Tuning an antibody Fv against biotin carboxyl carrier protein

The target is the biotin carboxyl carrier protein of acetyl-CoA carboxylase from Pseudomonadota: MLEVTAPFVGIFYRAPRPGAPPYIEVGSQVVEDTTIGIIEVMKLMNAVRAEARGTVVEILVADGAVVEYGQALVRISRGAQRG

The starting antibody Fv is: VH: EVQLVQSGAEVKKPGASVKVSCKASGYDFLGFEMYWVRQAPGQGLEWIGEILTGAGITNFNEKFKSRATLTVDTSTSTAYLELSSLRSEDTAVYYCARSYSGSYWGQGTLVTVSS VL: DIQMTQSPSSLSASVGDRVTITCKASQNVINNVAWFQQKPGKAPKGLIRSASTLLSGVPSRFSGSGSGTDFTLTISSLQPEDFATYYCQQSYLGTSTFGQGTKVEIK

Predicted complex (target, then binder):
């Protein structure tokens, strides 16, 4: 079980824009460079990546919430295999 | 398989613009960022900028911000770099790349700027 | 603007040598550093992400270390296919900068 953590402080968004589907949901298959969300830092939007292969098992932070450096955002199970 | 296929080589005169395409296949185009990097002959790698393909949000190296435009066409899974007001110093191979941590790079597009 | 200063600019080594390449960031980038290998006429290939995480398919003789401002790529036992130019890259806070490169040549 791996946690994706916030690389810096900011506002976490689950979707690329209001009203759009989230980048990932529980059950999503991800690879290392899959975008899982966006953190807004001082007016800059920064993609947050999964950093691991696997299946999203939990989303730990609400859309629009403030996050701190190192805060867990998403949990990933490494049991899934990408073909 | 993941592939990034770029448009062909271009020869331009100073002051012109160039638009390089990067067609992606083999993955969910909107789930990954696209980066643009260039390399002048005999020189190192230079980051131009990135586009969050799903959001259309761009981040640029300040050196290029006034002259570079990054866009995507989601219906064709294609990213574009447009660079205007070309100078001889802009002669380089231009690459698209899917991720800063991955090994998925386009084949490169040589842009030559000469009088 | 965050600068990445890479050293040495070039080095000569023999097959089997331990090779160390360093990068220094002009400010704290935490662990937001990647390393790339490039051979002439080819696109770069990723080796390391997040300072120390080896990418899939990269041989275990490659390793990365460091945090903050000082970062190192190590090749524990140089192989013939490792003669190439190596680049570090920072990607902190929505911008990115490459080091100037280190050419590793056959002695």
């Amino acid at each position: 079980m791996l946690e994706v953590t916030a690389p810096f402080v900011g506002i976490f968004y689950r979707a690329p824009r209001p009203g759009a589907p989230p980048y990932i949901e529980v059950g999503s298959q991800v690879v290392e460079d899959t975008t899982i969300g966006i953190i807004e830092v001082m007016k800059l939007m920064n993609a947050v990546r999964a950093e691991a292969r696997g299946t999203v098992v939990e989303i730990l932070v609400a859309d629009g919430a403030v996050v701190e450096y190192g805060q867990a955002l998403v949990r990933i199970s490494r049991g899934a295999q990408r073909g | 398989e993941v592939q990034l296929v770029q448009s062909g080589a271009e020869v331009k005169k100073p002051g012109a613009s160039v638009k390089v395409s990067c067609k992606a296949s083999g993955y969910d185009f909107l789930g990954f960022e696209m980066y643009w990097v260039r390399q002048a002959p005999g020189q190192g790698l230079e980051w131009i900028g990135e586009i969050l393909t799903g959001a259309g949000i761009t981040n640029f190296n300040e050196k290029f911000k006034s002259r570079a435009t990054l866009t995507v066409d989601t219906s064709t899974s294609t990213a574009y770099l447009e660079l205007s007001s070309l100078r001889s110093e802009d002669t380089a191979v231009y690459y698209c790349a899917r991720s800063y941590s991955g090994s998925y790079w386009g084949q490169g597009t040589l842009v030559t700027v000469s009088s | 603007d965050i600068q990445m200063t890479q050293s040495p600019s070039s080095l000569s080594a023999s097959v089997g040598d331990r090779v160390t390449i360093t990068c220094k960031a002009s400010q704290n980038v935490i662990n937001n550093v990647a390393w790339f290998q490039q051979k002439p006429g080819k696109a770069p290939k990723g080796l390391i992400r997040s300072a120390s995480t080896l990418l899939s398919g990269v041989p275990s003789r490659f390793s990365g270390s460091g945090s903050g401002t000082d970062f190192t790529l190590t090749i524990s036992s140089l192989q013939p296919e490792d003669f190439a130019t190596y680049y570090c890259q920072q990607s902190y806070l929505g911008t990115s900068t490459f080091g100037q490169g280190t050419k590793v040549e056959i002695k």

The target site spans strand residues I38, V41, L44 to A47 and R49, and loops bearing P7, F8, P16, R17, Y23, V31 to T35, E51 and Y69. Numbering runs sequentially along each chain. Every structure and outcome here is a computer prediction, with nothing measured in an assay. Each round mutates the parent sequence, the best design up to that point.

Round 1. Heavy-chain Y100G + light-chain G94N alters a tyrosine lying against target R49 and a glycine whose backbone hydrogen-bonds to target N46. The variant is inferior by the score. No reliable pose emerges; lost packing or a crowded backbone could be responsible.

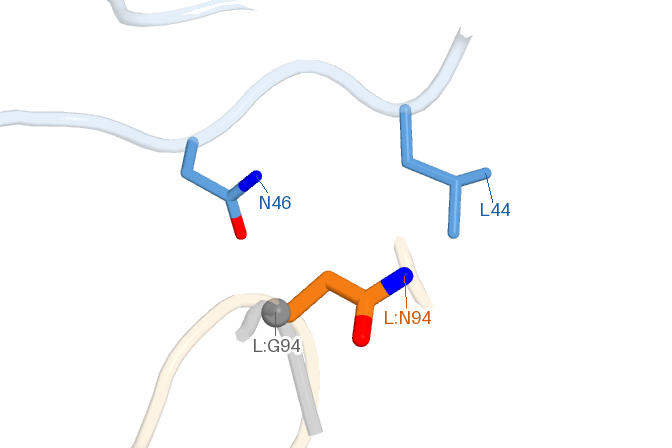
Light-chain G94N near target L44 and N46, with the old side chain gray, the new one orange and target residues blue. The close-ups each come from a single predicted structure, whose polar contacts are dashed; the discussion ignores those that don't recur across predictions.

Round 2. In light-chain R49K + L93Y, the original arginine touches target E32 and salt-bridges E51, while the leucine meets target F8 and V41. By the score, this pair is inferior. The pose becomes uncertain. Lysine may not reproduce arginine's hydrogen bonds, or tyrosine may be too bulky.

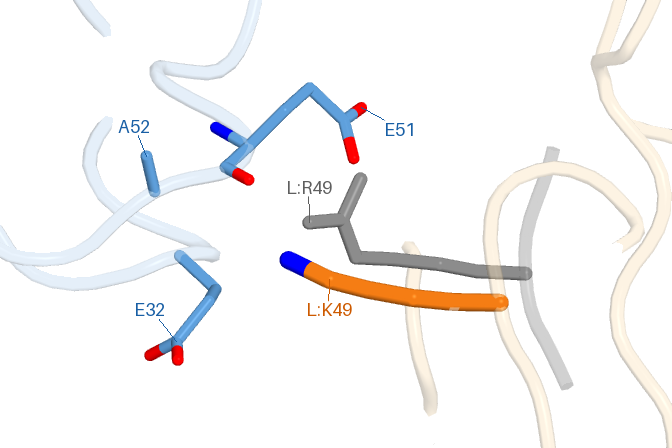
Light-chain R49K with target E32, E51 and A52.

Round 3. Heavy-chain E50D + L52N shortens a glutamate that grazes target R49 and replaces a leucine resting on target I38. The result is inferior by the score. The complex cannot be modelled with confidence, perhaps because polar asparagine suits isoleucine poorly.

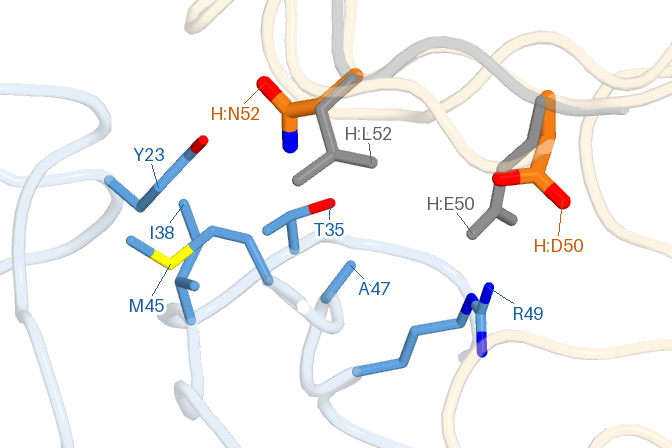
Heavy-chain E50D + L52N, overlaid on the parent's pose, near target I38 and R49.

Round 4. Heavy-chain G31L + G54A adds side chains to glycines whose backbones hydrogen-bond to target T35 and R17, respectively. This design is far superior by the score and becomes the parent sequence. Those bonds survive, while L31 gains target Y23 and A54 nestles against P16 and Y23. Together they probably bury exposed nonpolar surface.

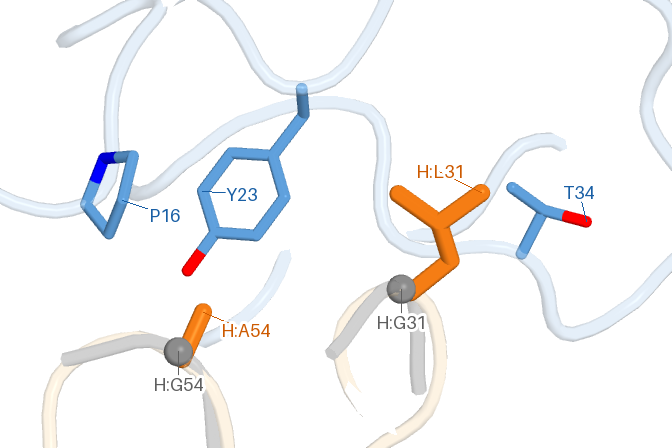
Heavy-chain G31L + G54A with target P16, Y23 and T34.

Round 5. Heavy-chain Y100S + light-chain I30Q replaces residues packed against target R49 and Y69, respectively. The score rates it superior, and both mutations are carried forward. S100 hydrogen-bonds to target R49, Q30 still meets Y69, and heavy-chain S103 gains a hydrogen bond to target D33. Small polar groups may suit this charged patch.

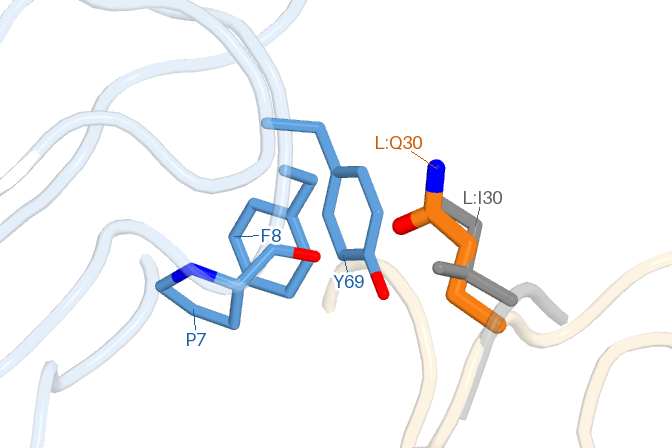
Light-chain I30Q with target P7, F8 and Y69.

Round 6. Heavy-chain A54G + light-chain Q30I reverts the alanine on target P16 and Y23 and the glutamine on target Y69. The reversion proves inferior by the score. I30 still reaches Y69, but G54 keeps only its backbone bond to R17, suggesting that alanine's methyl group matters.

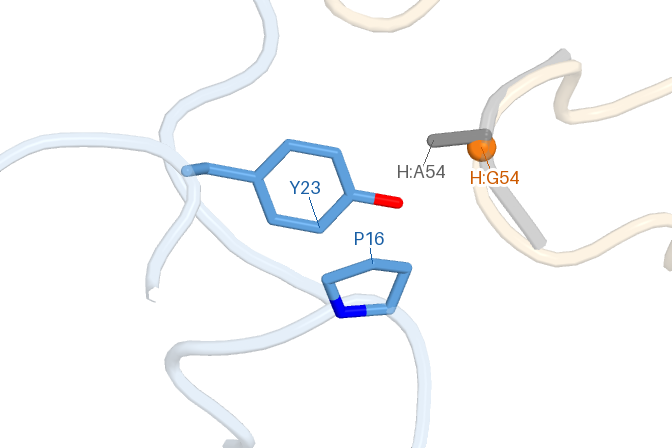
Heavy-chain A54G with target P16 and Y23.

Round 7. Heavy-chain A54F + R98K enlarges that same alanine and swaps an arginine salt-bridged to target D33. By the score, it is far inferior. K98 keeps the bridge and F54 touches target P16 and Y23, but the backbone bond to R17 disappears. The ring may push the loop away.

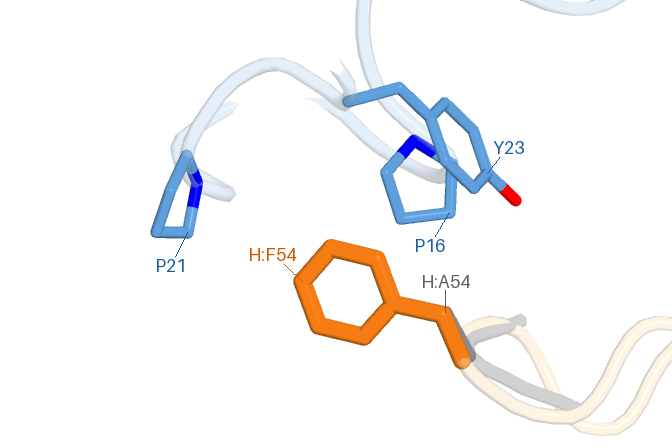
Heavy-chain A54F with target P16, P21 and Y23.

Round 8. Heavy-chain A54Y + S99A revisits the alanine beside target P16 and Y23 and changes a serine hydrogen-bonded to target D33. This variant is inferior by the score. Y54 retains the packing and bonds to the backbone of target P21, but loses R17, while A99 only brushes D33 and R49. Either lost bond could explain the decline.

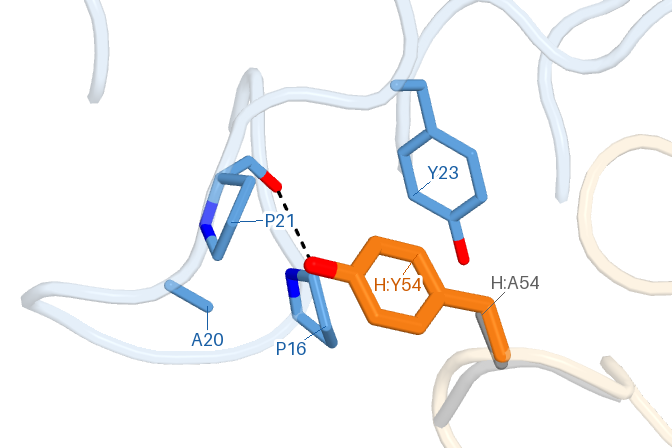
Heavy-chain A54Y with target P16, A20, P21 and Y23.

Round 9. Heavy-chain S99K + light-chain G94H changes the serine at target D33 and the glycine bonded to target N46. The score marks it far inferior. No dependable pose is found. Lysine may be repelled by nearby target R49, and light-chain 94 may lack room for a side chain.

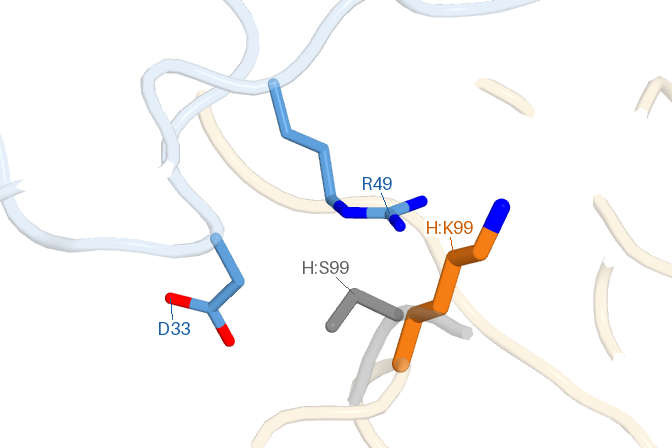
Heavy-chain S99K with target D33 and R49.

Round 10. Heavy-chain L31I + A55S alters the leucine covering target Y23 and T34 and an alanine on target P16. The pair is far inferior by the score. I31 holds T34 and T35 but loses Y23; S55 stays on P16, while heavy-chain L52 loses a contact with target A47. Small shape changes apparently loosen this nonpolar cluster.

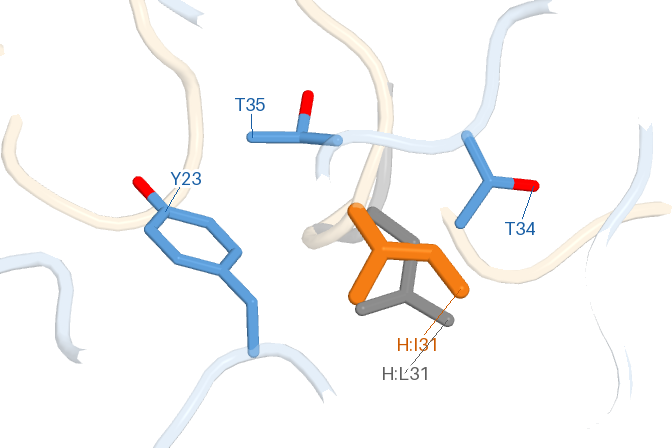
Heavy-chain L31I with target Y23, T34 and T35.

Round 11. Heavy-chain E33L + light-chain R49T removes the salt-bridge partners of target R49 and E51, respectively. The outcome is inferior by the score. L33 merely skims target T35 and A47, and T49 hydrogen-bonds to target R49 instead of meeting E32 and E51. One hydrogen bond probably cannot repay these losses.

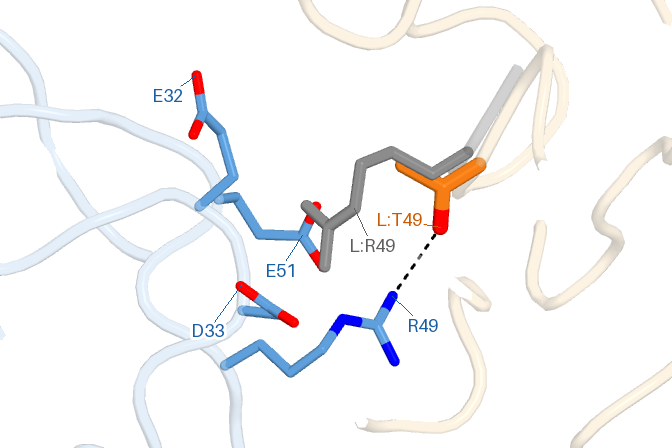
Light-chain R49T with target E32, D33, R49 and E51.

Round 12. Heavy-chain S103G + light-chain Q30M replaces the serine bonded to target D33 and the glutamine against target Y69. By the score, the design is inferior. M30 preserves the Y69 contact, but G103 has no stable partner and heavy-chain S99 stops packing against D33. Weaker support around that aspartate is a plausible cause.

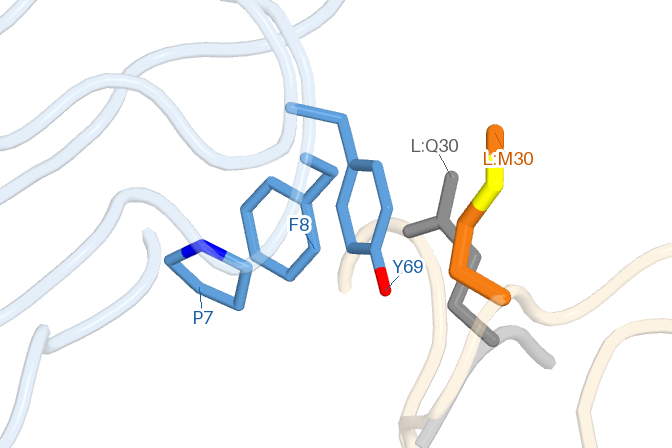
Light-chain Q30M with target P7, F8 and Y69.

Round 13. Heavy-chain A55S + S100Y changes the alanine on target P16 and the serine bonded to target R49. This combination is far inferior by the score. S55 touches P16 and Y100 lies against R49. Heavy-chain E33 trades its R49 bridge for a hydrogen bond to target T35, and heavy-chain S103 and L52 lose target D33 and A47. The A47 loss echoes round 10, casting suspicion on the shared A55S.

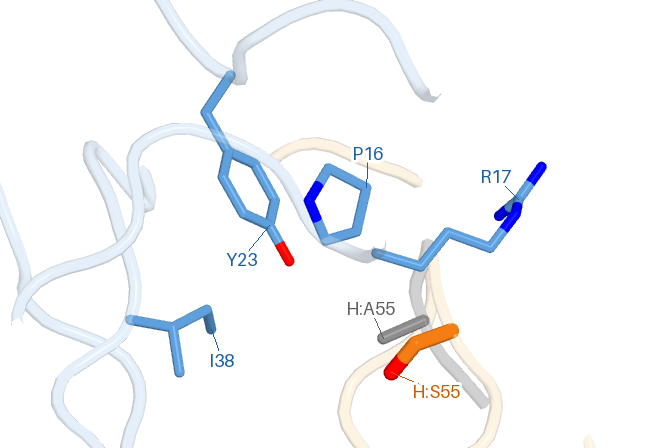
Heavy-chain A55S with target P16, R17, Y23 and I38.

Round 14. Heavy-chain E33V + light-chain N32F replaces the glutamate bridging to target R49 and an asparagine scarcely reaching target P7 and F8. Superior by the score, it becomes the parent sequence. F32 packs against both P7 and F8, and light-chain Q30 hydrogen-bonds to the P7 backbone. V33 makes only glancing contacts, and heavy-chain S103 lets go of target D33. The aromatic packing likely outweighs the losses, though neither mutation is tested alone.

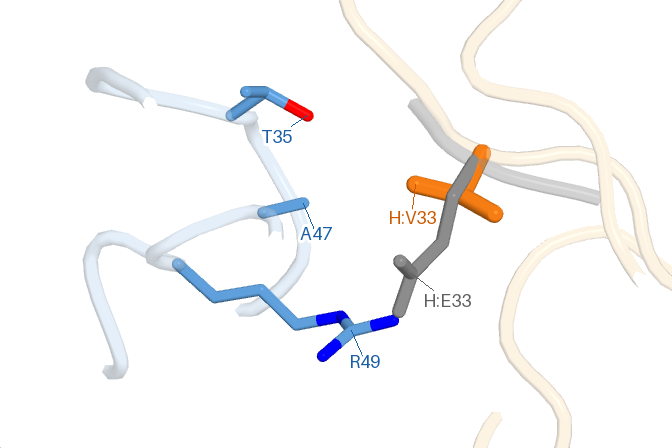
Heavy-chain E33V with target T35, A47 and R49.

Round 15. Light-chain S52T + L55Q mutates two residues without lasting target contacts. The score is essentially unchanged, and the parent sequence stays. Neither replacement engages the target, which probably explains the tie.

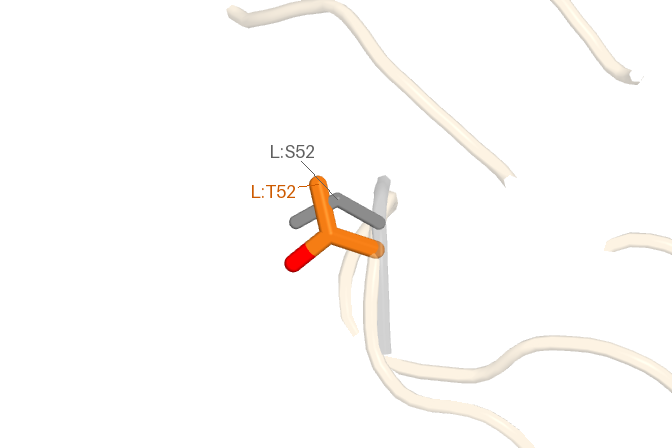
Light-chain S52T, with no target residue close enough to draw.

Round 16. Heavy-chain L52S + light-chain Y92F changes the leucine on target I38 and A47 and a tyrosine on target F8. The variant comes out far inferior by the score. Its pose is unreliable, as with L52N in round 3, hinting that heavy-chain 52 needs nonpolar bulk.

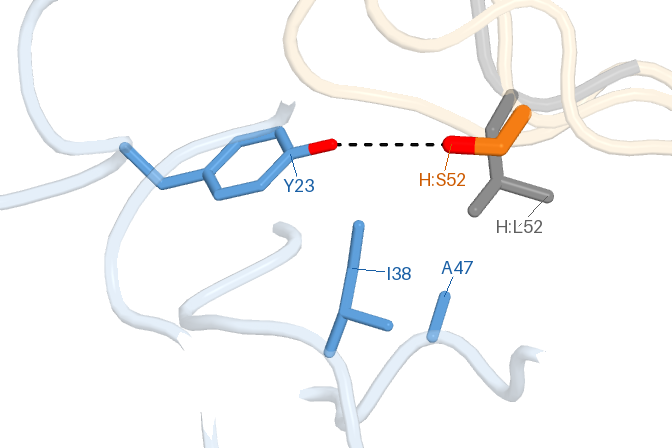
Heavy-chain L52S with target Y23, I38 and A47.

Round 17. Heavy-chain F32S + light-chain Y92W alters a ring spanning target V31, D33 and T34, plus the tyrosine on target F8. By the score, this is far inferior. No convincing pose forms. Serine may leave a gap, or tryptophan may crowd F8.

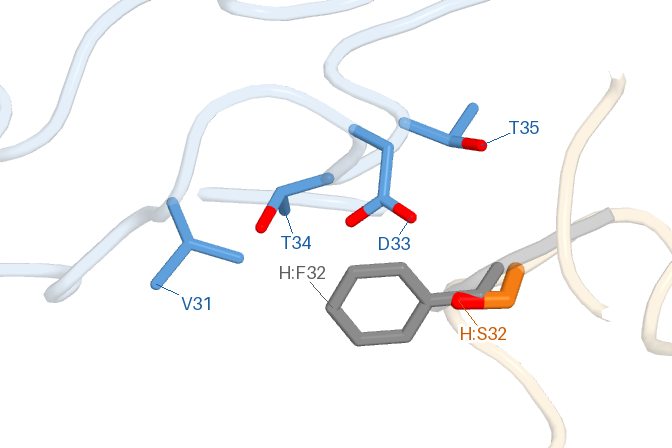
Heavy-chain F32S with target V31, D33, T34 and T35.

Round 18. Heavy-chain L30I + light-chain S50D changes residues on the fringes of target Y23 and E51, respectively. The score finds it inferior. I30 remains marginal, while D50 salt-bridges target R49 but sits near E51, where repulsion may outweigh the gain.

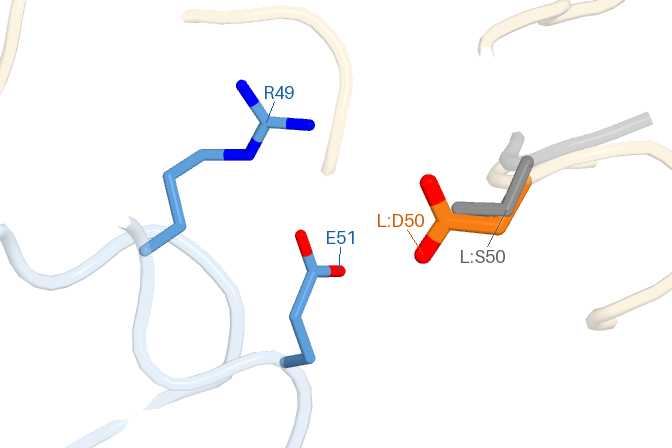
Light-chain S50D with target R49 and E51.

The best design comes from round 14 and is far superior to the start by the score, with a confidently predicted interface. It carries heavy-chain G31L + E33V + G54A + Y100S and light-chain I30Q + N32F: VH: EVQLVQSGAEVKKPGASVKVSCKASGYDFLLFVMYWVRQAPGQGLEWIGEILTAAGITNFNEKFKSRATLTVDTSTSTAYLELSSLRSEDTAVYYCARSSSGSYWGQGTLVTVSS VL: DIQMTQSPSSLSASVGDRVTITCKASQNVQNFVAWFQQKPGKAPKGLIRSASTLLSGVPSRFSGSGSGTDFTLTISSLQPEDFATYYCQQSYLGTSTFGQGTKVEIK

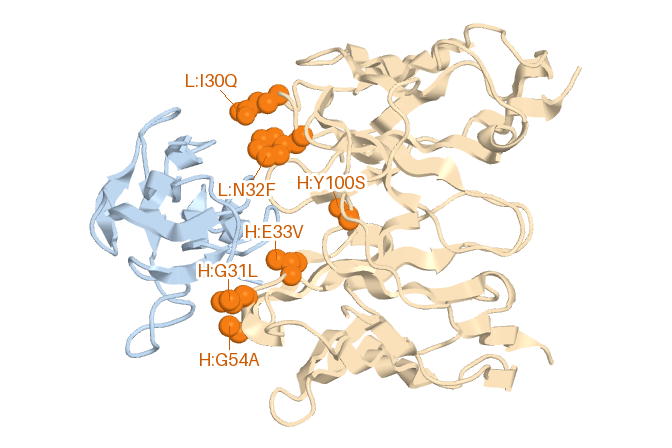
The final complex, with the target pale blue, the binder pale orange and side chains differing from the start as orange spheres.

Because mutations come in pairs, individual preferences remain inferences. The predictions favor snug nonpolar coverage of the target's proline and aromatic patches: heavy-chain L31, A54 and A55 around target P16 and Y23, and light-chain F32, Y92 and L93 around target P7 and F8. Heavy-chain F32, L52 and I57 add packing at target V31, I38 and M45, respectively.

They also favor keeping polar anchors: heavy-chain R98 opposite target D33, light-chain R49 opposite target E51, and a small polar residue at heavy-chain 100. Hydrogen bonds link heavy-chain Y35 to target R49 and N59 to M45, and light-chain Q30 to target P7. The backbones of heavy-chain 31 and 54 and light-chain G94 hold target T35, R17 and N46, while a salt bridge to target R49 appears dispensable.

The modelled results argue against rings at heavy-chain 54, polar replacements at heavy-chain 32, 52 or 55, larger residues at light-chain 94, and negative charge beside target E51.